# Minibinder substitutions against an archaeal RelE/ParE family toxin

The target is an archaeal RelE/ParE family toxin from a type II toxin-antitoxin system.

Target sequence: MVIVEFDSIFEKKITRIKDSSLKDKLKKQIKKIVDNPKIGKPMKHERKNTREIYIRPFRLSYAFIELEDVLVFLDFYHKDKQ

Starting binder sequence: DRRRISYRALMLRIDAYPTLNAVAATGDRARLRRTFRATRRFLERKAREARRRGLDEEAENIERLIRMVEAEFGGQ

Computed backbone of the complex, before any changes:
């Protein structure tokens, strides 16, 4: 079982979501990531082990630290603010 | 910075905080108080369900979430 953590930036972003459809989509993607942490697209320009998944028009950013089996949710942001 | 959380408690945080923050931003104190009480009852039910299933770590995480919500929204 992966250990789940989250960054304060991620927390701030998700607590402001007003759209219930978007909340449901986010919850579904988090479940998929917890079940299979490597499904997100690897990103090179940020922290090591960082991956992203689209939840249009937003992106869910997370890290999977495989050696420690730790999953860290990092950010949830609009794609134009990348 | 980073905080550990159970998967279920993360889901409940995603459910609860956006609604509370939205109501708080309206300035409607009576509505916020009603929303806070409804949220607390919902989370308390979820913690009891987790305890009944023997999921003590999950229940502790939900109980911690209840305390955070009370600290932020219950002191009105």
């Amino acid at each position: 079982m992966v250990i789940v953590e989250f960054d304060s930036i991620f927390e701030k972003k998700i607590t402001r979501i007003k759209d219930s459809s978007l909340k449901d989509k986010l919850k579904k993607q988090i479940k998929k990531i917890v079940d299979n942490p490597k499904i997100g697209k690897p990103m090179k320009h940020e922290r090591k082990n960082t991956r992203e998944i689209y939840i249009r028009p937003f992106r869910l950013s997370y890290a999977f630290i495989e050696l420690e089996d730790v999953l860290v949710f990092l950010d949830f942001y609009h794609k134009d603010k990348q | 910075d980073r905080r550990r959380i159970s998967y279920r408690a993360l889901m409940l945080r995603i459910d609860a905080y956006p609604t509370l923050n939205a109501v708080a931003a309206t300035g409607d104190r009576a509505r916020l108080r009603r929303t806070f009480r409804a949220t607390r009852r919902f989370l308390e039910r979820k913690a009891r369900e987790a305890r009944r299933r023997g999921l003590d770590e999950e229940a502790e995480n939900i109980e911690r979430l209840i305390r955070m919500v009370e600290a932020e929204f219950g002191g009105q």

All structures and binding outcomes here are computed predictions, and none has been measured.

Trial 1. Changing binder Asp1 to His is predicted to be harmless, and the starting design remains the template. Either residue hydrogen bonds to target Ser8 through backbone atoms, which probably explains why the side chain matters little. Elsewhere, binder Tyr7 loses contact with target Val34.

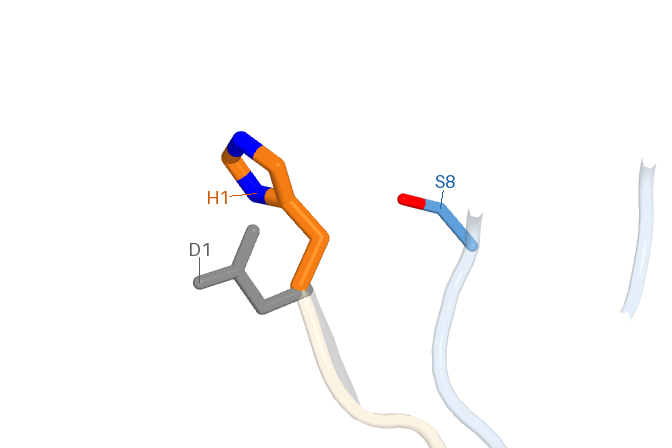
Asp1 to His beside target Ser8, with the old side chain in gray, the new one in orange and the target in blue. Each close-up shows one of several predicted models, with close polar atoms joined by dashes; a bond that most other predictions lack is treated as absent in the text.

Trial 2. Arg2 to Tyr, in the binder's short strand, leaves predicted binding about the same and is not kept. Arginine forms a salt bridge with target Glu5 and rests against Val72. Tyrosine gives up the charge pair but lies across target Glu5, Phe6, Asp7, Val72 and Leu74, so broader packing may make up the difference.

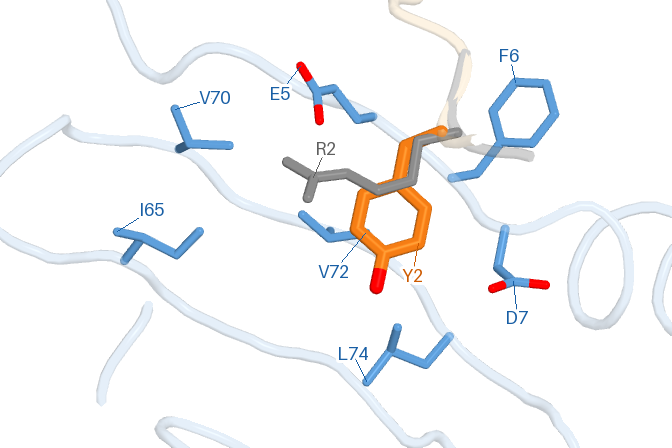
Arg2 to Tyr, with target Glu5, Phe6, Asp7, Val72 and Leu74 among the residues shown.

Trial 3. Tyr7 to His with Leu10 to Ile is predicted to be harmful. In the template's first helix, Tyr7 lies against target Ile30, Lys31 and Val34, and Leu10 against target Ile30 and Phe73. The variant cannot be placed reliably on the target. A smaller, more polar ring and a differently branched side chain may fit this largely nonpolar patch less well, though their effects cannot be separated.

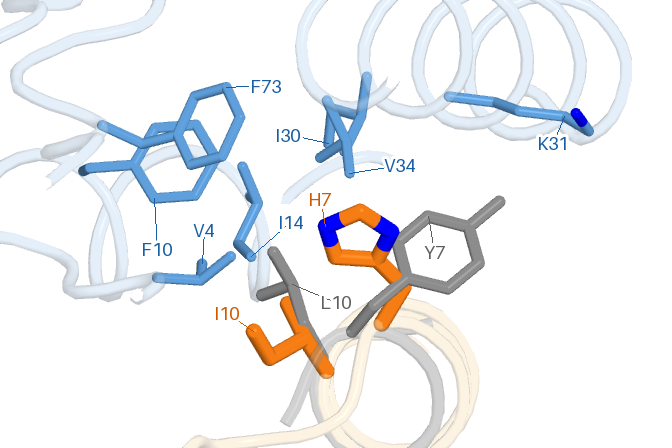
Tyr7 to His and Leu10 to Ile, overlaid on the template's pose near target Ile30, Lys31, Val34 and Phe73.

Trial 4. With Ile5 changed to Tyr, the design is expected to be a weaker binder. Ile5, in the loop between strand and helix, makes a backbone hydrogen bond to target Val4 and nestles against Val4 and Phe6. No dependable binding arrangement emerges for tyrosine, whose ring may be too large for this space.

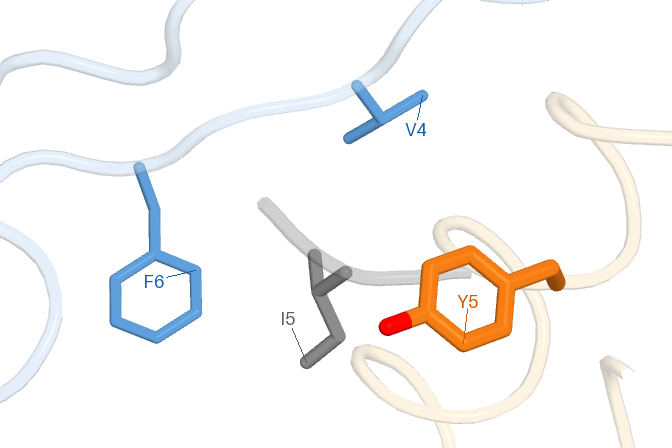
Ile5 to Tyr, overlaid on the template's pose beside target Val4 and Phe6.

Trial 5. Asp15 to Gln, in the first helix, is predicted to be very harmful. Aspartate forms a salt bridge with target Lys27, which neutral glutamine cannot reproduce. The binder's placement becomes uncertain, suggesting that this charge pair helps hold the helix on the target.

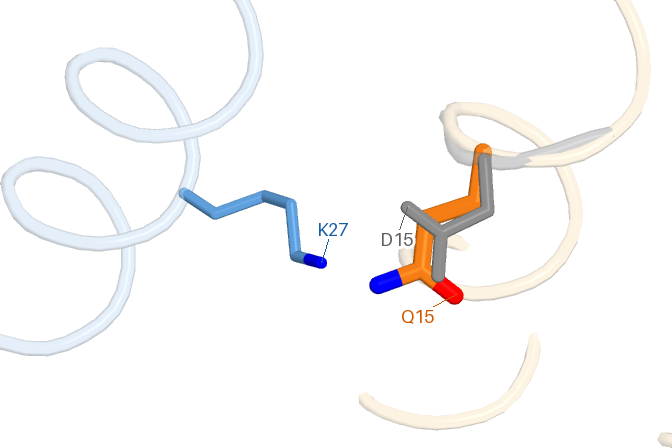
Asp15 to Gln, overlaid on the template's pose beside target Lys27.

Trial 6. A much weaker binder is expected from Tyr17 to His. The tyrosine ring, further along the same helix, leans on target Thr15, whereas the histidine variant has no convincing bound structure. A smaller, more polar ring may cover the threonine poorly, although this contact hardly explains so large a loss.

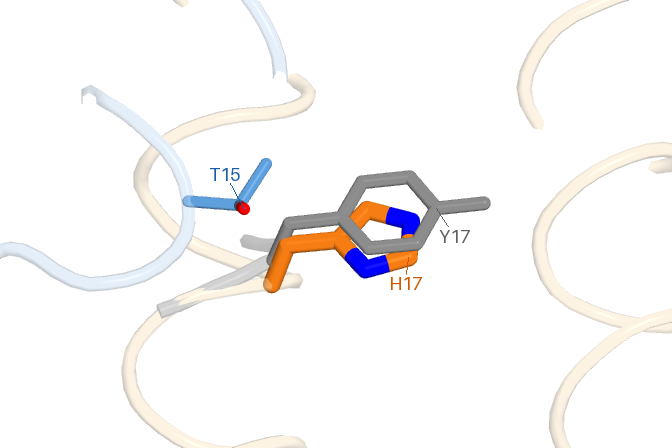
Tyr17 to His, overlaid on the template's pose beside target Thr15.

Trial 7. Combining Arg2 to Val with Arg3 to Pro is predicted to be harmful. The template's arginines pair with target Glu5 and Glu11 respectively, and Arg3 also makes a backbone hydrogen bond to target Phe6. The variant's contacts are too uncertain to read. Proline lacks a backbone amide hydrogen and generally disrupts strand pairing, a plausible cause, but either substitution could contribute.

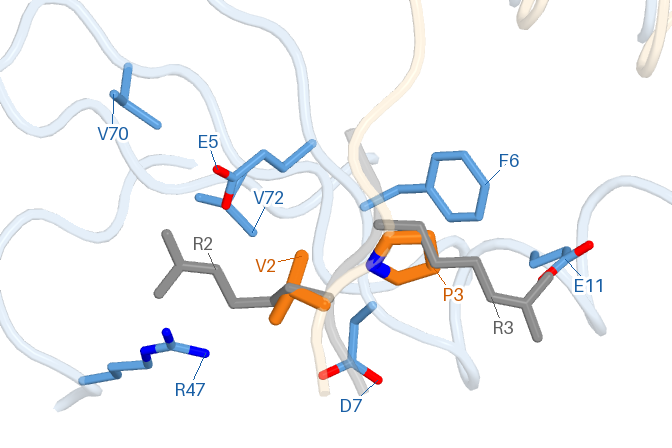
Arg2 to Val and Arg3 to Pro, with target Glu5, Phe6, Glu11 and Val72.

Trial 8. Leu10 to Arg together with Pro18 to Val is expected to give a far weaker binder. In the template, Leu10 meets target Ile30 and Phe73, while Pro18 meets target Thr15 and Lys23. The variant finds no well-defined position. Burying a charge among nonpolar residues is usually costly, but this trial does not isolate that effect.

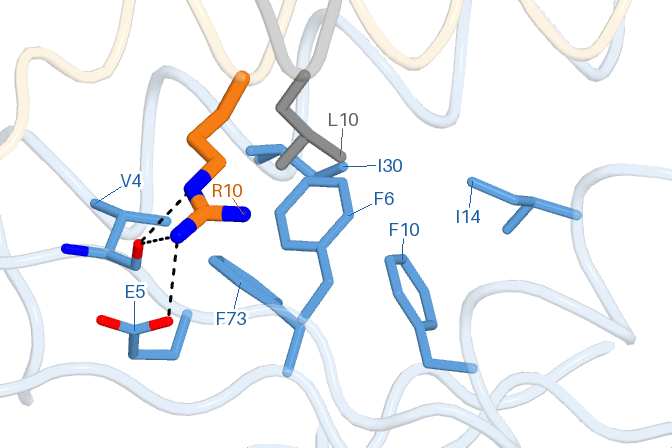
Leu10 to Arg, with target Phe6, Phe10, Ile30 and Phe73 among its surroundings.

Trial 9. Ile5 to Thr is predicted to be very helpful, and this design becomes the template. Threonine keeps the backbone hydrogen bond to target Val4 and the packing against Val4 and Phe6. Binder Arg4 gains packing with target Glu5 and binder Arg13 with target Phe6, while binder Tyr7 leaves target Val34. Threonine is β-branched like isoleucine but smaller and more polar, and may sit more comfortably here. The contacts alone do not explain the size of the gain.

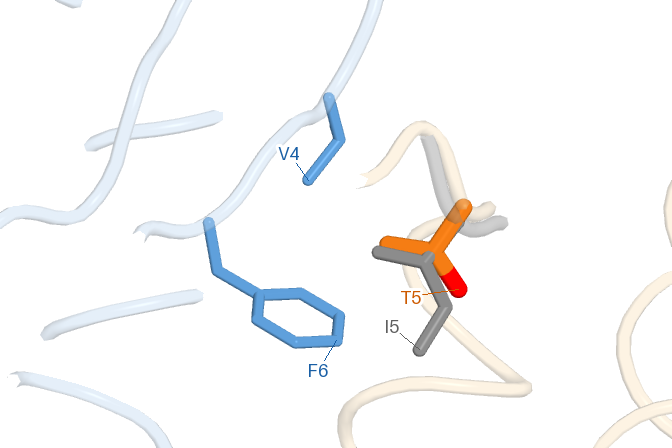
Ile5 to Thr beside target Val4 and Phe6.

Trial 10. Changing Tyr17 to Phe is predicted to be harmful. The ring still touches target Thr15, while binder Arg13 shifts its packing from target Glu11 to target Ile14. Taken with the histidine result, this suggests that both tyrosine's size and its hydroxyl matter, although no hydrogen bond from that hydroxyl to the target is seen.

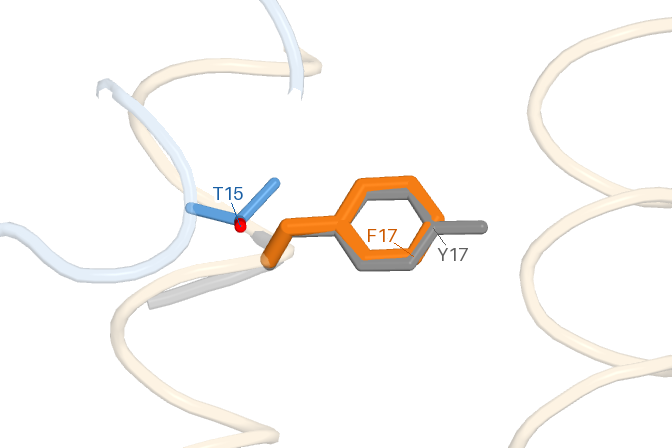
Tyr17 to Phe beside target Thr15.

Trial 11. The design carrying Arg2 to Leu and Leu10 to Phe is expected to be a much weaker binder. Leucine cannot keep Arg2's salt bridge with target Glu5, and phenylalanine may crowd the space Leu10 fills among target Phe6, Ile30 and Phe73. The modelled complex is unreliable, so crowding remains a guess, and neither substitution can be blamed alone.

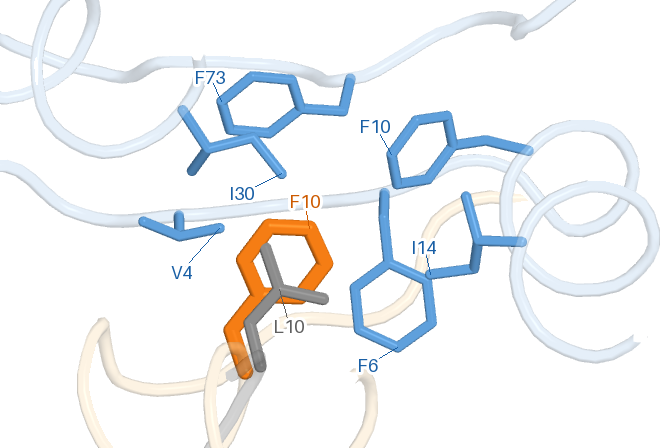
Leu10 to Phe, with target Val4, Phe6, Phe10, Ile14, Ile30 and Phe73.

Trial 12. Asp1 to Ser is predicted to be harmless, and the template is unchanged. The backbone hydrogen bond to target Ser8 persists, as it does with histidine, again suggesting that this terminal residue contributes mainly through its backbone.

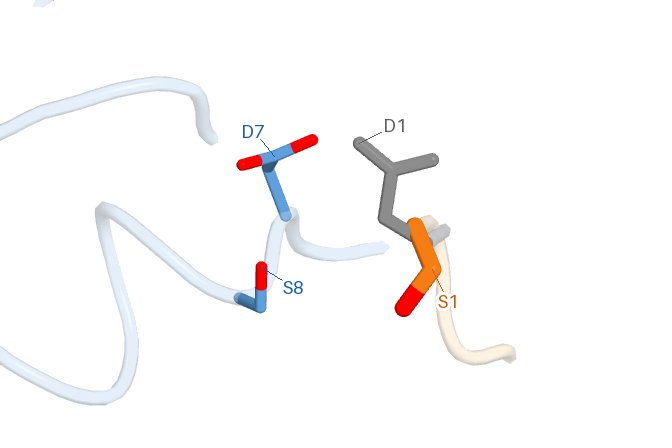
Asp1 to Ser beside target Asp7 and Ser8.

Trial 13. A much stronger binder is expected from Pro18 to Ala, which joins Thr5 in the template. Proline touches target Thr15 and Lys23, whereas alanine touches target Ile17 and Lys23. Binder Asp15 adds a salt bridge to target Lys23 and packing against Lys27, and binder Arg13 moves its packing from target Phe6 and Glu11 to target Ile14. Proline interrupts helical hydrogen bonding, so alanine may let the first helix settle more favorably against the lysines.

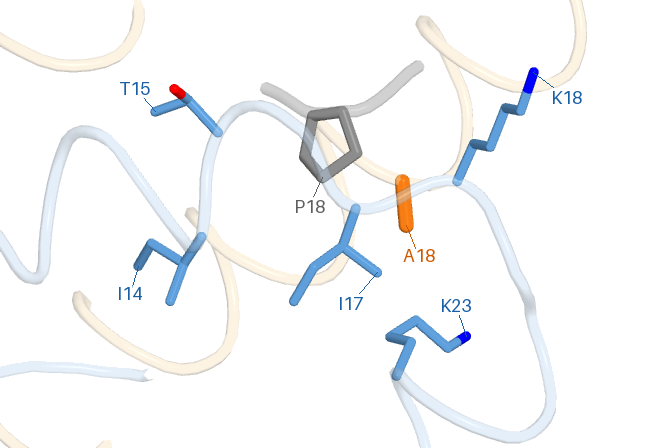
Pro18 to Ala, with target Ile14, Thr15, Ile17, Lys18 and Lys23.

Trial 14. Glu72 to Lys, in the binder's third helix, is predicted to be very harmful. Glutamate forms a salt bridge with target Arg16, while lysine instead hydrogen bonds to the backbone of target Thr15. Binder Asn21 also gains contact with target Ile17. These additions apparently cannot repay the cost of replacing an attractive pair with like charges.

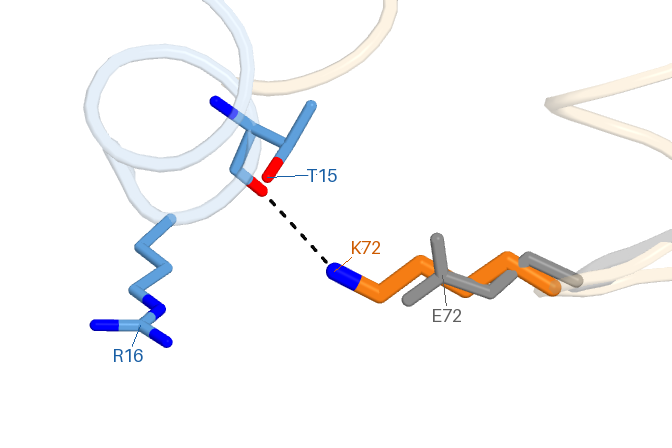
Glu72 to Lys beside target Thr15 and Arg16.

Trial 15. Pairing Arg4 to Glu with Ala18 to Leu is expected to make a far weaker binder. Arg4 lies along target Ile3 and forms a salt bridge with Glu5, and Ala18 fits against target Ile17 and Lys23. The variant has no trustworthy placement. Glutamate could repel target Glu5, leucine could be too bulky, or both.

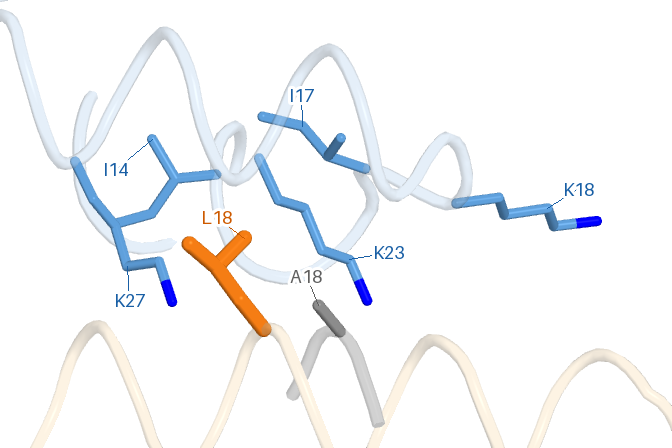
Ala18 to Leu, with target Ile14, Ile17, Lys18, Lys23 and Lys27.

Trial 16. Asp1 to Ser with Arg3 to Thr is predicted to be helpful, and both enter the template. The backbone hydrogen bonds to target Ser8 and Phe6 remain, as does packing against Phe6. Arg3 no longer pairs with target Glu11 at this stage, so replacing it costs no salt bridge. Because Ser1 alone is neutral on an earlier template, Thr3 is the likelier contributor, perhaps through threonine's preference for strands. The unchanged contacts offer no explanation.

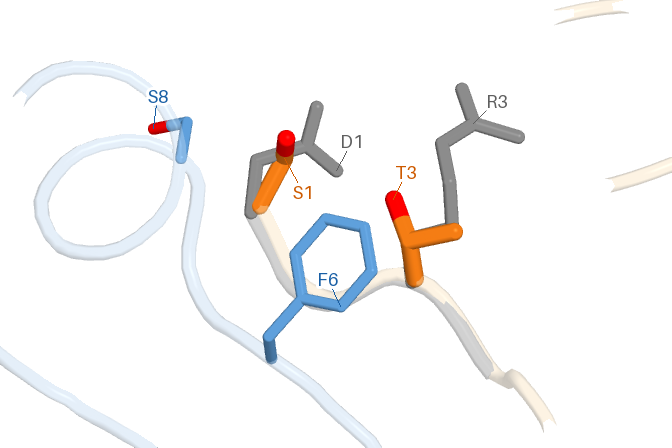
Arg3 to Thr and Asp1 to Ser beside target Phe6 and Ser8.

Trial 17. Arg2 to Asn is predicted to be harmless but is not carried forward. A hydrogen bond and packing with target Glu5 replace the salt bridge and the contact with target Val72, and binder Ser1 loses its backbone bond to target Ser8. As with tyrosine, the charge seems dispensable when other contacts take its place.

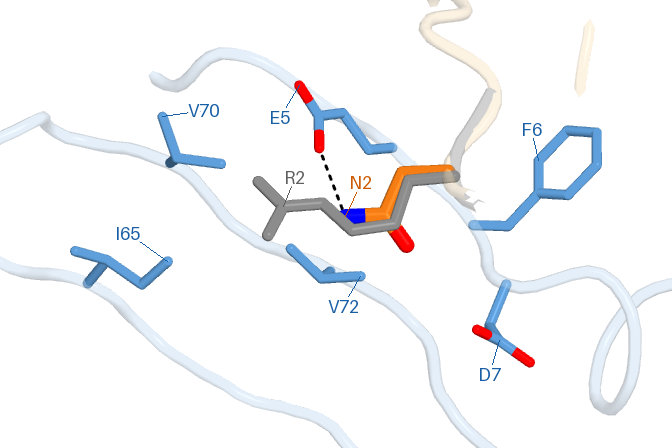
Arg2 to Asn, with target Glu5, Phe6, Asp7 and Val72 among the residues shown.

Trial 18. Met11 to Leu with Arg13 to Met is expected to bind about as well as the template, which stays as it is. Leu11 keeps contact with target Lys27 but loses Ile30. Met13 trades arginine's salt bridge to target Glu11 and contact with target Ile14 for packing against target Phe6, Glu11 and Thr15, and binder Tyr7 regains target Val34. Each substitution may be neutral, or their effects may cancel.

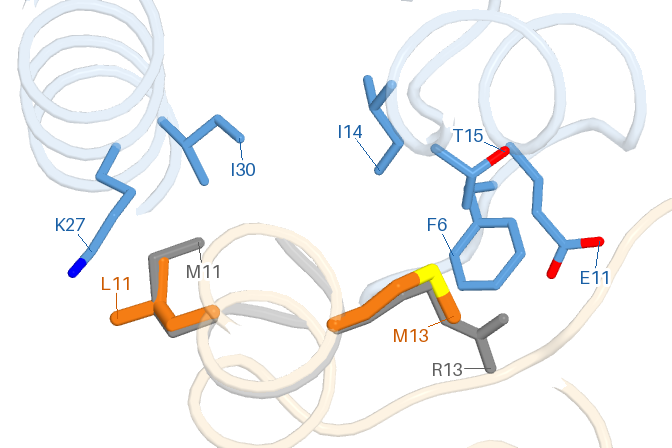
Arg13 to Met and Met11 to Leu, with target Phe6, Glu11, Ile14, Thr15, Lys27 and Ile30.

Trial 19. Asn21 to Lys is predicted to be very harmful. From the first helix, asparagine hydrogen bonds to the backbone of target Thr15 and Ile17 and rests against Lys18. Lysine only grazes target Thr15, binder Ala18 loses target Ile17, and binder Glu72 loses its salt bridge to target Arg16. A short amide that both donates and accepts hydrogen bonds probably suits this exposed backbone better than a long, positive side chain.

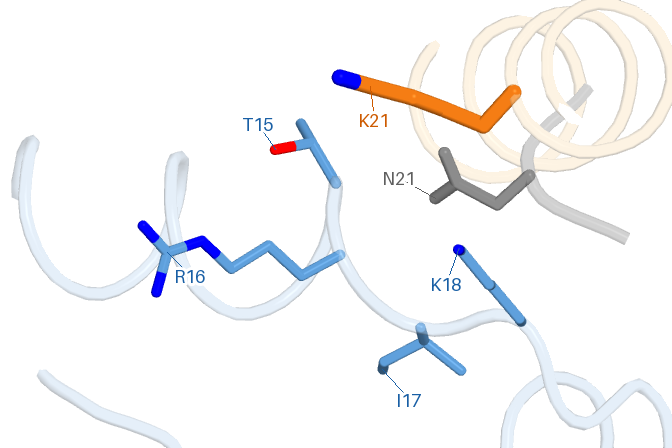
Asn21 to Lys, with target Thr15, Arg16, Ile17 and Lys18.

The best design comes from trial 16 and is expected to be a much stronger binder than the start, with a confidently modelled interface. It carries Asp1 to Ser, Arg3 to Thr, Ile5 to Thr and Pro18 to Ala.

Final binder sequence: SRTRTSYRALMLRIDAYATLNAVAATGDRARLRRTFRATRRFLERKAREARRRGLDEEAENIERLIRMVEAEFGGQ

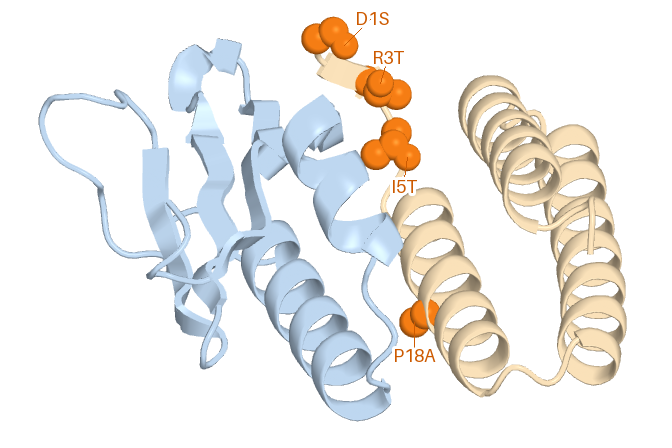
The whole final complex, with the target in pale blue, the binder in pale orange and the side chains that differ from the start as orange spheres.

The predictions favor a binder that runs alongside the target's strand, with binder positions 3 and 5 bonded to the backbone of target Phe6 and Val4. Threonine suits both, most clearly at position 5. Binder Arg4 supplies a positive partner for target Glu5, while positions 1 and 2 accept several side chains.

Along the first helix, the favored design uses Tyr7, Leu10, Met11 and the untested Ile14 to cover the target surface around Phe6, Leu26, Lys27, Ile30 and Phe73. It has tyrosine at 17, a small, helix-friendly alanine at 18, and asparagine at 21 to engage the target's backbone. Acidic side chains meet the basic surface, with binder Asp15 facing target Lys23 and Lys27, and binder Glu72 facing target Arg16.

The predictions argue against neutralizing binder Asp15, reversing the charge of Glu72, or placing a large ring at 5, histidine or phenylalanine at 17, proline at 18 or lysine at 21. Replacing Leu10 also looks risky, as do proline at 3, glutamate at 4, histidine at 7 and larger side chains at 18, though that evidence comes only from paired substitutions.